A binder at this site has to accommodate two kinds of chemistry side by side: a surface crowded with glutamates and a nonpolar patch formed by valine, tryptophan and cysteine. The target is a Brevibacterium protein of the nucleoside triphosphate pyrophosphohydrolase family, possibly a single domain of it, and the binder is a nanobody. All structures and outcomes are computed, with no laboratory measurement.

Target sequence: MSKATDVREFMTACEQPVREQPTVISDVEKWERFCMLTEEFSEHKQALTALKQANENHSPSGIKDAMTELADSLVDMVYIILGTAHAYGLDFDELWGAVHRNNLTKIDPETGLVLKVNGKVQKPEGYVPVDLRSLIYPPKH

Starting nanobody: QVQLVESGGGLVQAGGSLRLSCAASGFSVSSRAMAWYRQAPGKEREWVAAISGRLGYTKYADSVKGRFTISRDNAKNTVYLQMNSLKPEDTAVYYCYVLKTKEYWGQGTQVTVSA

Predicted structure:
Amino acid sequence: MSKATDVREFMTACEQPVREQPTVISDVEKWERFCMLTEEFSEHKQALTALKQANENHSPSGIKDAMTELADSLVDMVYIILGTAHAYGLDFDELWGAVHRNNLTKIDPETGLVLKVNGKVQKPEGYVPVDLRSLIYPPKH
Amino acid sequence: QVQLVESGGGLVQAGGSLRLSCAASGFSVSSRAMAWYRQAPGKEREWVAAISGRLGYTKYADSVKGRFTISRDNAKNTVYLQMNSLKPEDTAVYYCYVLKTKEYWGQGTQVTVSA
């Protein structure tokens, strides 16, 4: 069971809109999804501040509390991102798989590493960029 | 069942002020984004202002920024629109809005701004 499936289950229980097809949602719903992510990002920033403070104070319990808040903020941001995909009717698991498989094609088969020259990723011969548009809006048969 | 009931509309002279209220039932006003829309005769309904659910972030249409303020009172389960420096072009029926599983609209309240 994917994380996207888990989030869909909870959104249904919360009576939040889940769509089955790519959908241009209302401006208010777009804004609400943006605000939800902004809030969790702010909580992440607060966790970083708390961690810095606990470290400066040499507080092992404060460090554990701040790390817990940091971990919670990371999970919550992913939860909201997946929920936003469902609100738009985007198949996140399919999109993720396409992007991940494409990223793996950047691995140099001789070294098993992604080659960099001057900090820039060098793409192997025959590299093809991911085509998310065709995945979201497939051509008709 | 979700219900939205607007009040506070009326006739006012340009430069005047009005406060609209939207009493909500069937959900908590802090659980969802809520908005005000307006519709002038012969025109499409347009968004005016919104307040987000959990943190209460606010957003305004450019035409009303600095003149209108959206707020809420969670204890009264009510959303407000304070309208200052009113202009004749603000004349419209004002609607309260929420999205839950579907869109819900109030009955509307008429605001008329005379020159």
């Amino acid at each position: 069971m994917s994380k996207a499936t888990d989030v869909r289950e909870f959104m249904t229980a919360c009576e939040q809109p889940v769509r089955e097809q790519p959908t241009v949602i209302s401006d208010v719903e777009k804004w609400e999804r943006f605000c939800m992510l902004t809030e969790e990002f702010s909580e992440h920033k607060q966790a970083l501040t708390a961690l810095k403070q606990a470290n400066e104070n040499h507080s092992p319990s404060g460090i554990k509390d701040a790390m817990t808040e940091l971990a919670d903020s990371l999970v919550d941001m992913v939860y909201i991102i997946l929920g936003t995909a469902h609100a738009y009717g985007l198949d996140f698991d399919e999109l993720w798989g396409a992007v991940h498989r494409n990223n793996l094609t950047k691995i140099d088969p001789e070294t098993g590493l992604v080659l960099k020259v001057n900090g820039k990723v060098q793409k192997p011969e025959g590299y093809v960029p991911v085509d998310l548009r065709s995945l979201i809006y497939p051509p008709k048969h | 069942q979700v219900q939205l009931v607007e009040s506070g509309g009326g006739l006012v002279q340009a430069g005047g002020s009005l406060r609209l209220s939207c009493a909500a039932s069937g959900f908590s006003v802090s659980s969802r984004a809520m908005a005000w829309y307006r519709q002038a005769p012969g025109k499409e309904r347009e968004w005016v202002a919104a307040i987000s659910g959990r943190l209460g972030y606010t957003k305004y249409a450019d035409s009303v920024k600095g003149r209108f303020t959206i707020s809420r009172d969670n204890a009264k389960n009510t959303v407000y629109l304070q309208m200052n420096s009113l202009k004749p072009e603000d004349t419209a029926v004002y609607y309260c809005y929420v999205l839950k599983t579907k869109e819900y609209w109030g009955q509307g309240t008429q605001v008329t701004v005379s020159a």

Numbering runs sequentially along each chain and follows no antibody scheme. Every substitution is in the binder, and each variant is compared with the template, the best design up to that point.

With A35L and E103N, predicted binding comes out weaker than for the template. In the template, CDR1 residue A35 rests against target V28, and CDR3 residue E103 only grazes target S26. The variant has no reliable pose. Leucine may crowd V28, but the two effects cannot be separated, and neither substitution is kept.

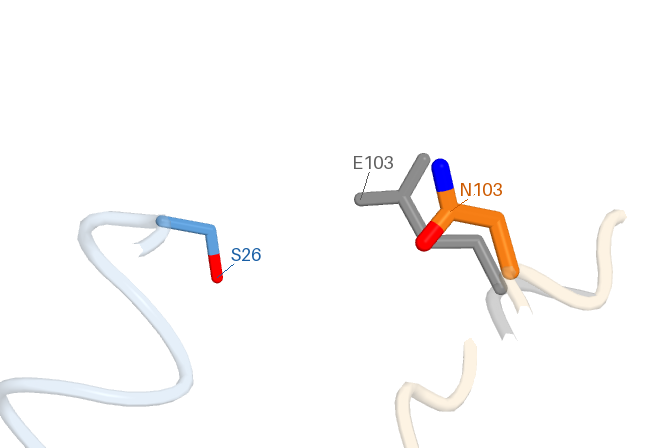
E103N near target S26, with the variant overlaid on the template's pose, the old side chain gray, the new one orange and target residues blue. The close-ups each come from a single predicted structure, whose polar contacts are dashed; some don't hold up in repeat predictions, and the text doesn't count them.

K100L, in CDR3, weakens modelled binding. The lysine lies along target E15 and forms a salt bridge with it. Leucine cannot pair with a carboxylate, which probably accounts for the decline, although its placement is uncertain. K100 stays.

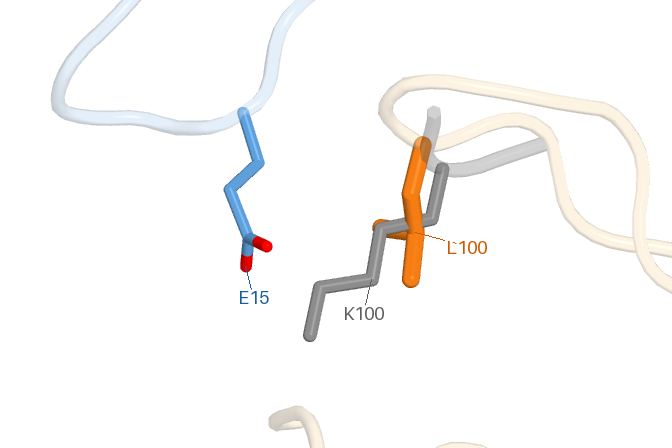
K100L beside target E15.

The prediction for A50M, in CDR2, is essentially unaltered binding. Alanine touches only target W31, whereas methionine also reaches D27 and V28. Binder S52 meanwhile loses its contact with W31, which may offset the added surface. The template keeps alanine.

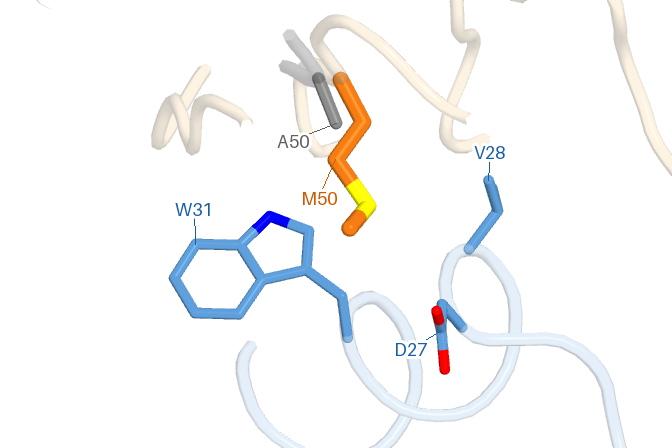
A50M with target D27, V28 and W31.

For the variant carrying A33T and R54K, the computed interaction is about the same. CDR1 residue A33 touches target E32 and hydrogen-bonds to it through the backbone, while CDR2 residue R54 forms salt bridges with target E39 and E40. Threonine is fairly small and lysine preserves the charge, which may explain the tolerance, but the new contacts are unresolved. The pair is not adopted.

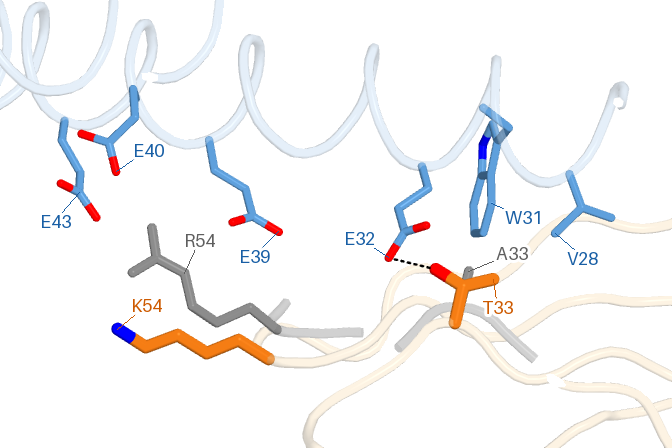
A33T and R54K with target V28, W31, E32, E39, E40 and E43.

With A33Y, the binder's predicted hold on the target loosens. Where alanine sits close against target E32, a rigid phenol ring may be too large. No dependable pose is available to confirm this, and the template is unchanged.

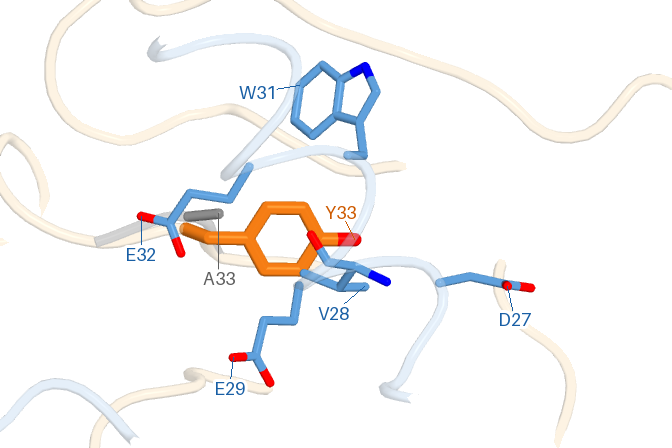
A33Y overlaid on the template's pose, among target D27, V28, E29, W31 and E32.

The Y97S variant underperforms the template in the model. This CDR3 tyrosine leans on target V28, and a small, polar serine would be expected to leave that nonpolar side chain less covered. The variant's own pose is uncertain, and it is set aside.

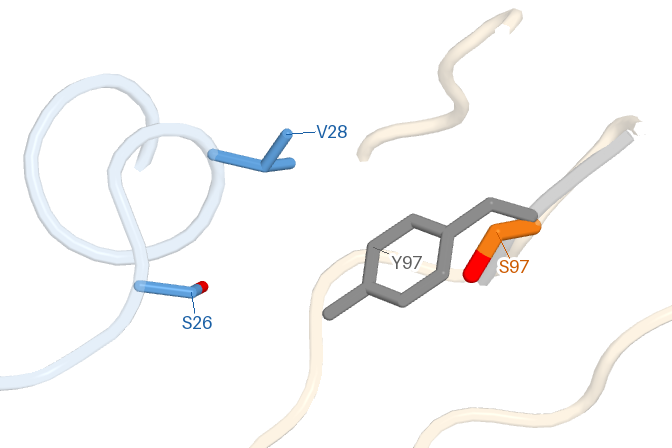
Y97S overlaid on the template's pose, near target S26 and V28.

With Y97H, predicted binding comes out weaker than for the template, again without a settled pose. Histidine retains a ring but is smaller and more polar. Together with the serine result, this suggests that target V28 needs a broad hydrophobic face here. Y97 is retained.

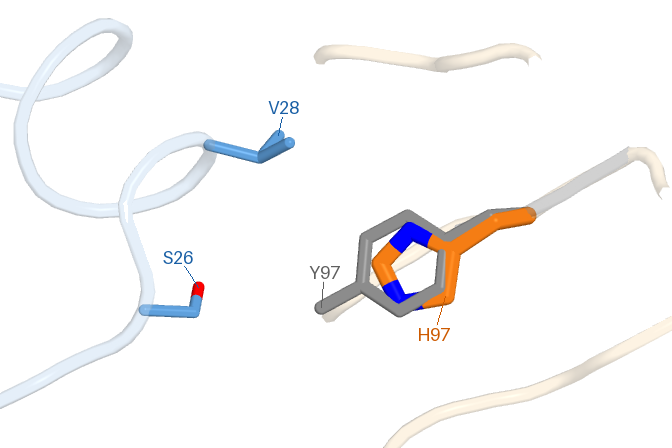
Y97H overlaid on the template's pose, near target S26 and V28.

Y57W, in CDR2, leaves modelled binding roughly as it is. Tyrosine lies against target W31 and C35, and tryptophan could plausibly cover the same patch, though its position cannot be assigned with confidence. The larger ring is not carried forward.

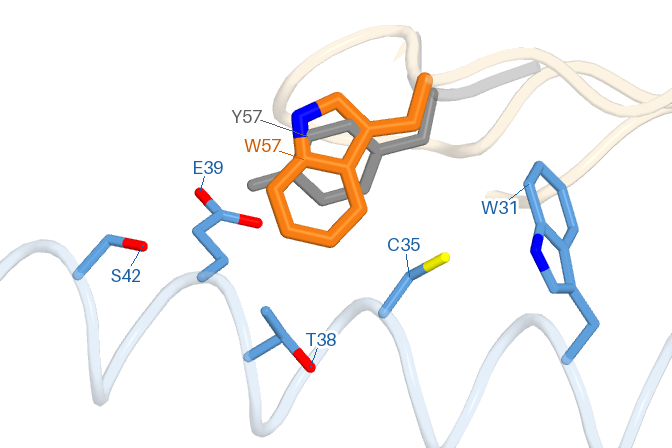
Y57W with target W31, C35, T38, E39 and S42.

The prediction for K100N is impaired binding, with no trustworthy pose. Asparagine is polar, but it is short and neutral and cannot reproduce the salt bridge to target E15. Since leucine also falls short, charge and reach probably matter more than general polarity. Lysine remains.

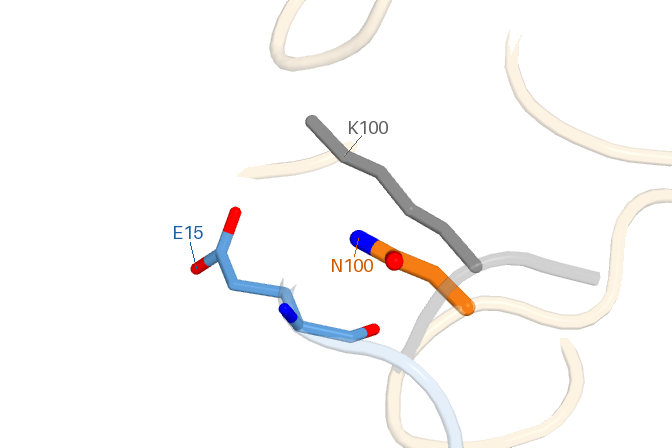
K100N beside target E15.

For the A33L variant, the computed interaction benefits. The backbone hydrogen bond to target E32 is no longer seen, but leucine extends the contact from E32 alone to V28 and W31. Framework residue W47 takes over from Y37 against target V28, and binder S52 loses touch with target C35. A medium-sized aliphatic group appears to fill space that alanine leaves open and tyrosine overfills. This variant becomes the template.

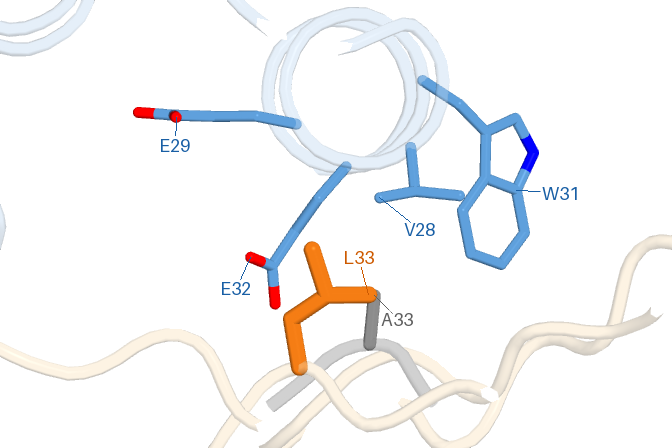
A33L among target V28, E29, W31 and E32.

With R32L, the predicted hold loosens sharply. In the current template, this CDR1 arginine hydrogen-bonds to the backbone of target C14 and E15 and also rests on E15. Leucine has no side-chain donors, so the loss of these bonds is a likely cause, though the variant cannot be placed reliably. R32 is kept.

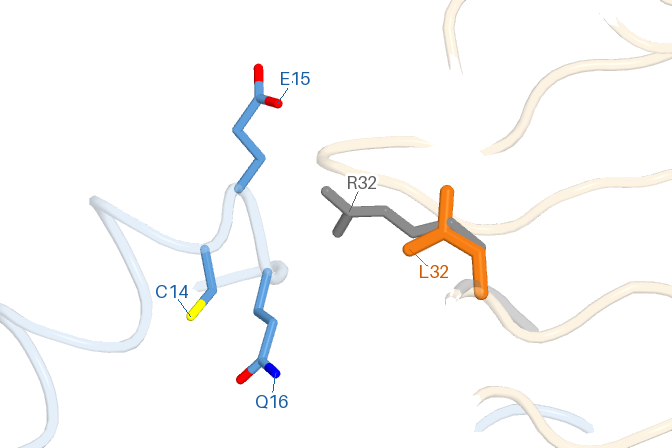
R32L near target C14, E15 and Q16.

The G53S variant outperforms the template in the model. This CDR2 position already hydrogen-bonds to target E32 through its backbone. Serine preserves that bond and adds another through its hydroxyl, while binder S52 regains contact with target C35. A small donor next to the carboxylate plausibly explains the gain, and S53 joins the template.

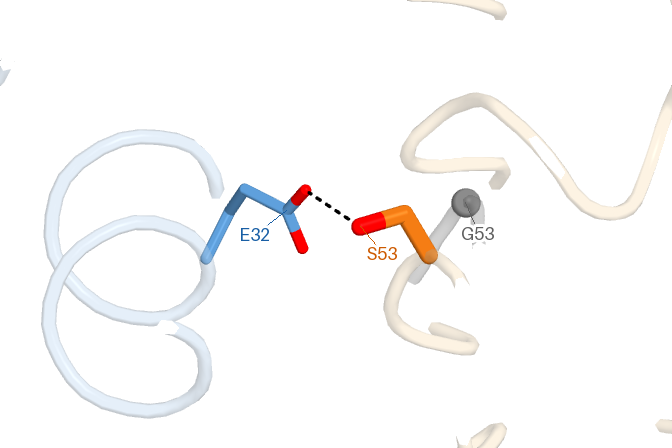
G53S beside target E32.

With Y57P and T101A, predicted binding comes out stronger than for the template. Proline maintains the contacts with target W31 and C35. In CDR3, alanine still touches target E15 and keeps the backbone-to-backbone hydrogen bond to it. Elsewhere, binder S52 gains a hydrogen bond to target E32, and binder R54 meets target M36 but gives up a salt bridge to E43. Binder L55 and K100 lose their packing against target E39 and E15, respectively. Proline may reshape or stiffen CDR2, but neither substitution can be credited alone. Both enter the template.

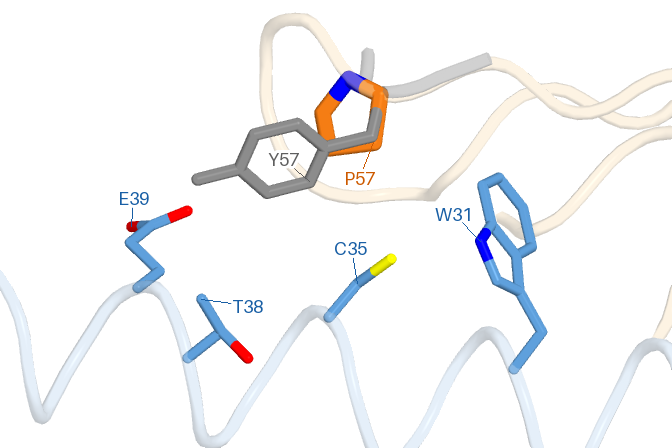
Y57P with target W31, C35, T38 and E39.

Combining R32Q with A101Y weakens modelled binding. Glutamine makes no persistent contact with the target, so the arginine's bonds to the C14 and E15 backbone disappear. Tyrosine keeps the alanine's contacts with target E15, but binder Y97 separates from target V28. Losing arginine is the likelier cause given R32L, although the tyrosine may contribute. Neither is kept.

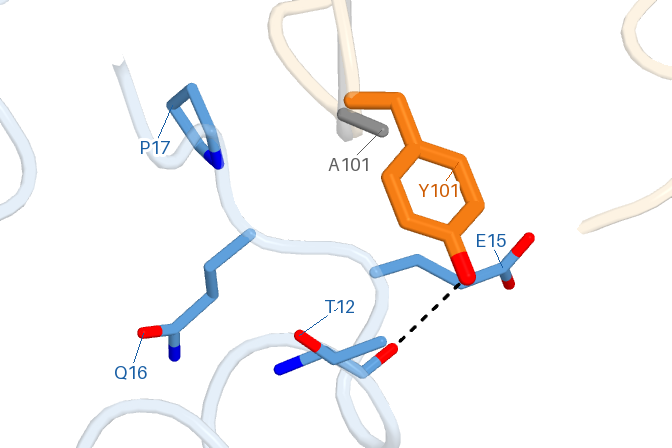
A101Y with target T12, E15, Q16 and P17.

The prediction for R54D is severely impaired binding. The arginine lies against target M36 and E39 and pairs with both E39 and E40. Aspartate would remove those salt bridges and bring a negative charge toward two others. Repulsion is a reasonable inference, though no firm pose emerges, and the template stands.

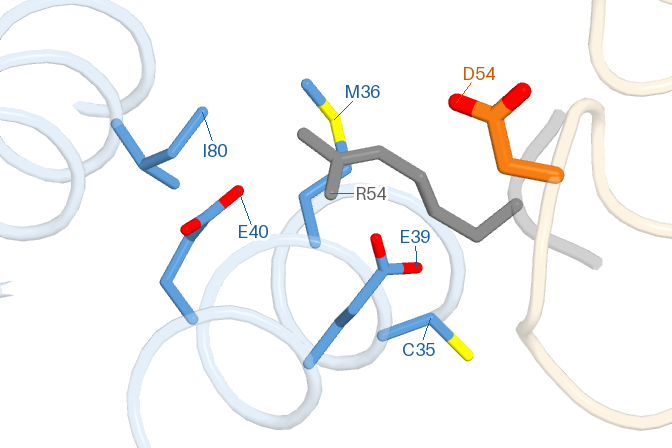
R54D overlaid on the template's pose, with target C35, M36, E39, E40 and I80.

For the R54G variant, the computed interaction suffers. Glycine only brushes target E39, and the salt bridges and M36 contact are gone. Binder L55 and K100 recover their packing on target E39 and E15, while binder P57 leaves target W31. The decline is milder than with aspartate, consistent with losing attraction without adding repulsion. R54 stays.

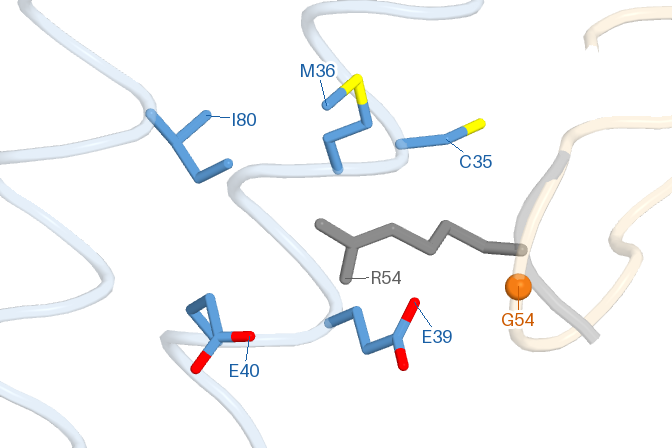
R54G with target C35, M36, E39, E40 and I80.

The best design overall carries A33L, G53S, Y57P and T101A. Its predicted binding is far better than that of the starting nanobody, and its interface is modelled with confidence.

Final nanobody: QVQLVESGGGLVQAGGSLRLSCAASGFSVSSRLMAWYRQAPGKEREWVAAISSRLGPTKYADSVKGRFTISRDNAKNTVYLQMNSLKPEDTAVYYCYVLKAKEYWGQGTQVTVSA

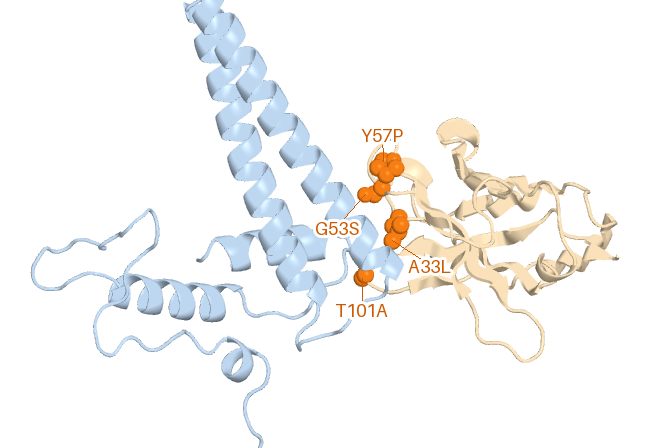
The final complex, with the target pale blue, the binder pale orange and the side chains that differ from the start as orange spheres.

For this target, the predictions favor a nonpolar center surrounded by positive charges and hydrogen-bond donors. Binder R54 pairs with target E39 and E40, and lysine may be tolerated there, though it appears only alongside another substitution. Binder K100 pairs with target E15, and R32 bonds to the backbone of target C14 and E15. Two small hydroxyl groups, binder S52 and S53, engage target E32.

In the center, the predictions favor a medium-sized aliphatic residue at binder position 33, against target V28 and W31, and tyrosine at 97, over V28. Position 57 covers target W31 and C35 with either an aromatic ring or proline, the latter favored in combination with A101. Extra bulk at 50 or 57 brings no predicted gain. The changes to avoid are neutral replacements for R32, R54 or K100, smaller polar residues at 97, tyrosine at 33 and, especially, an acidic side chain at 54.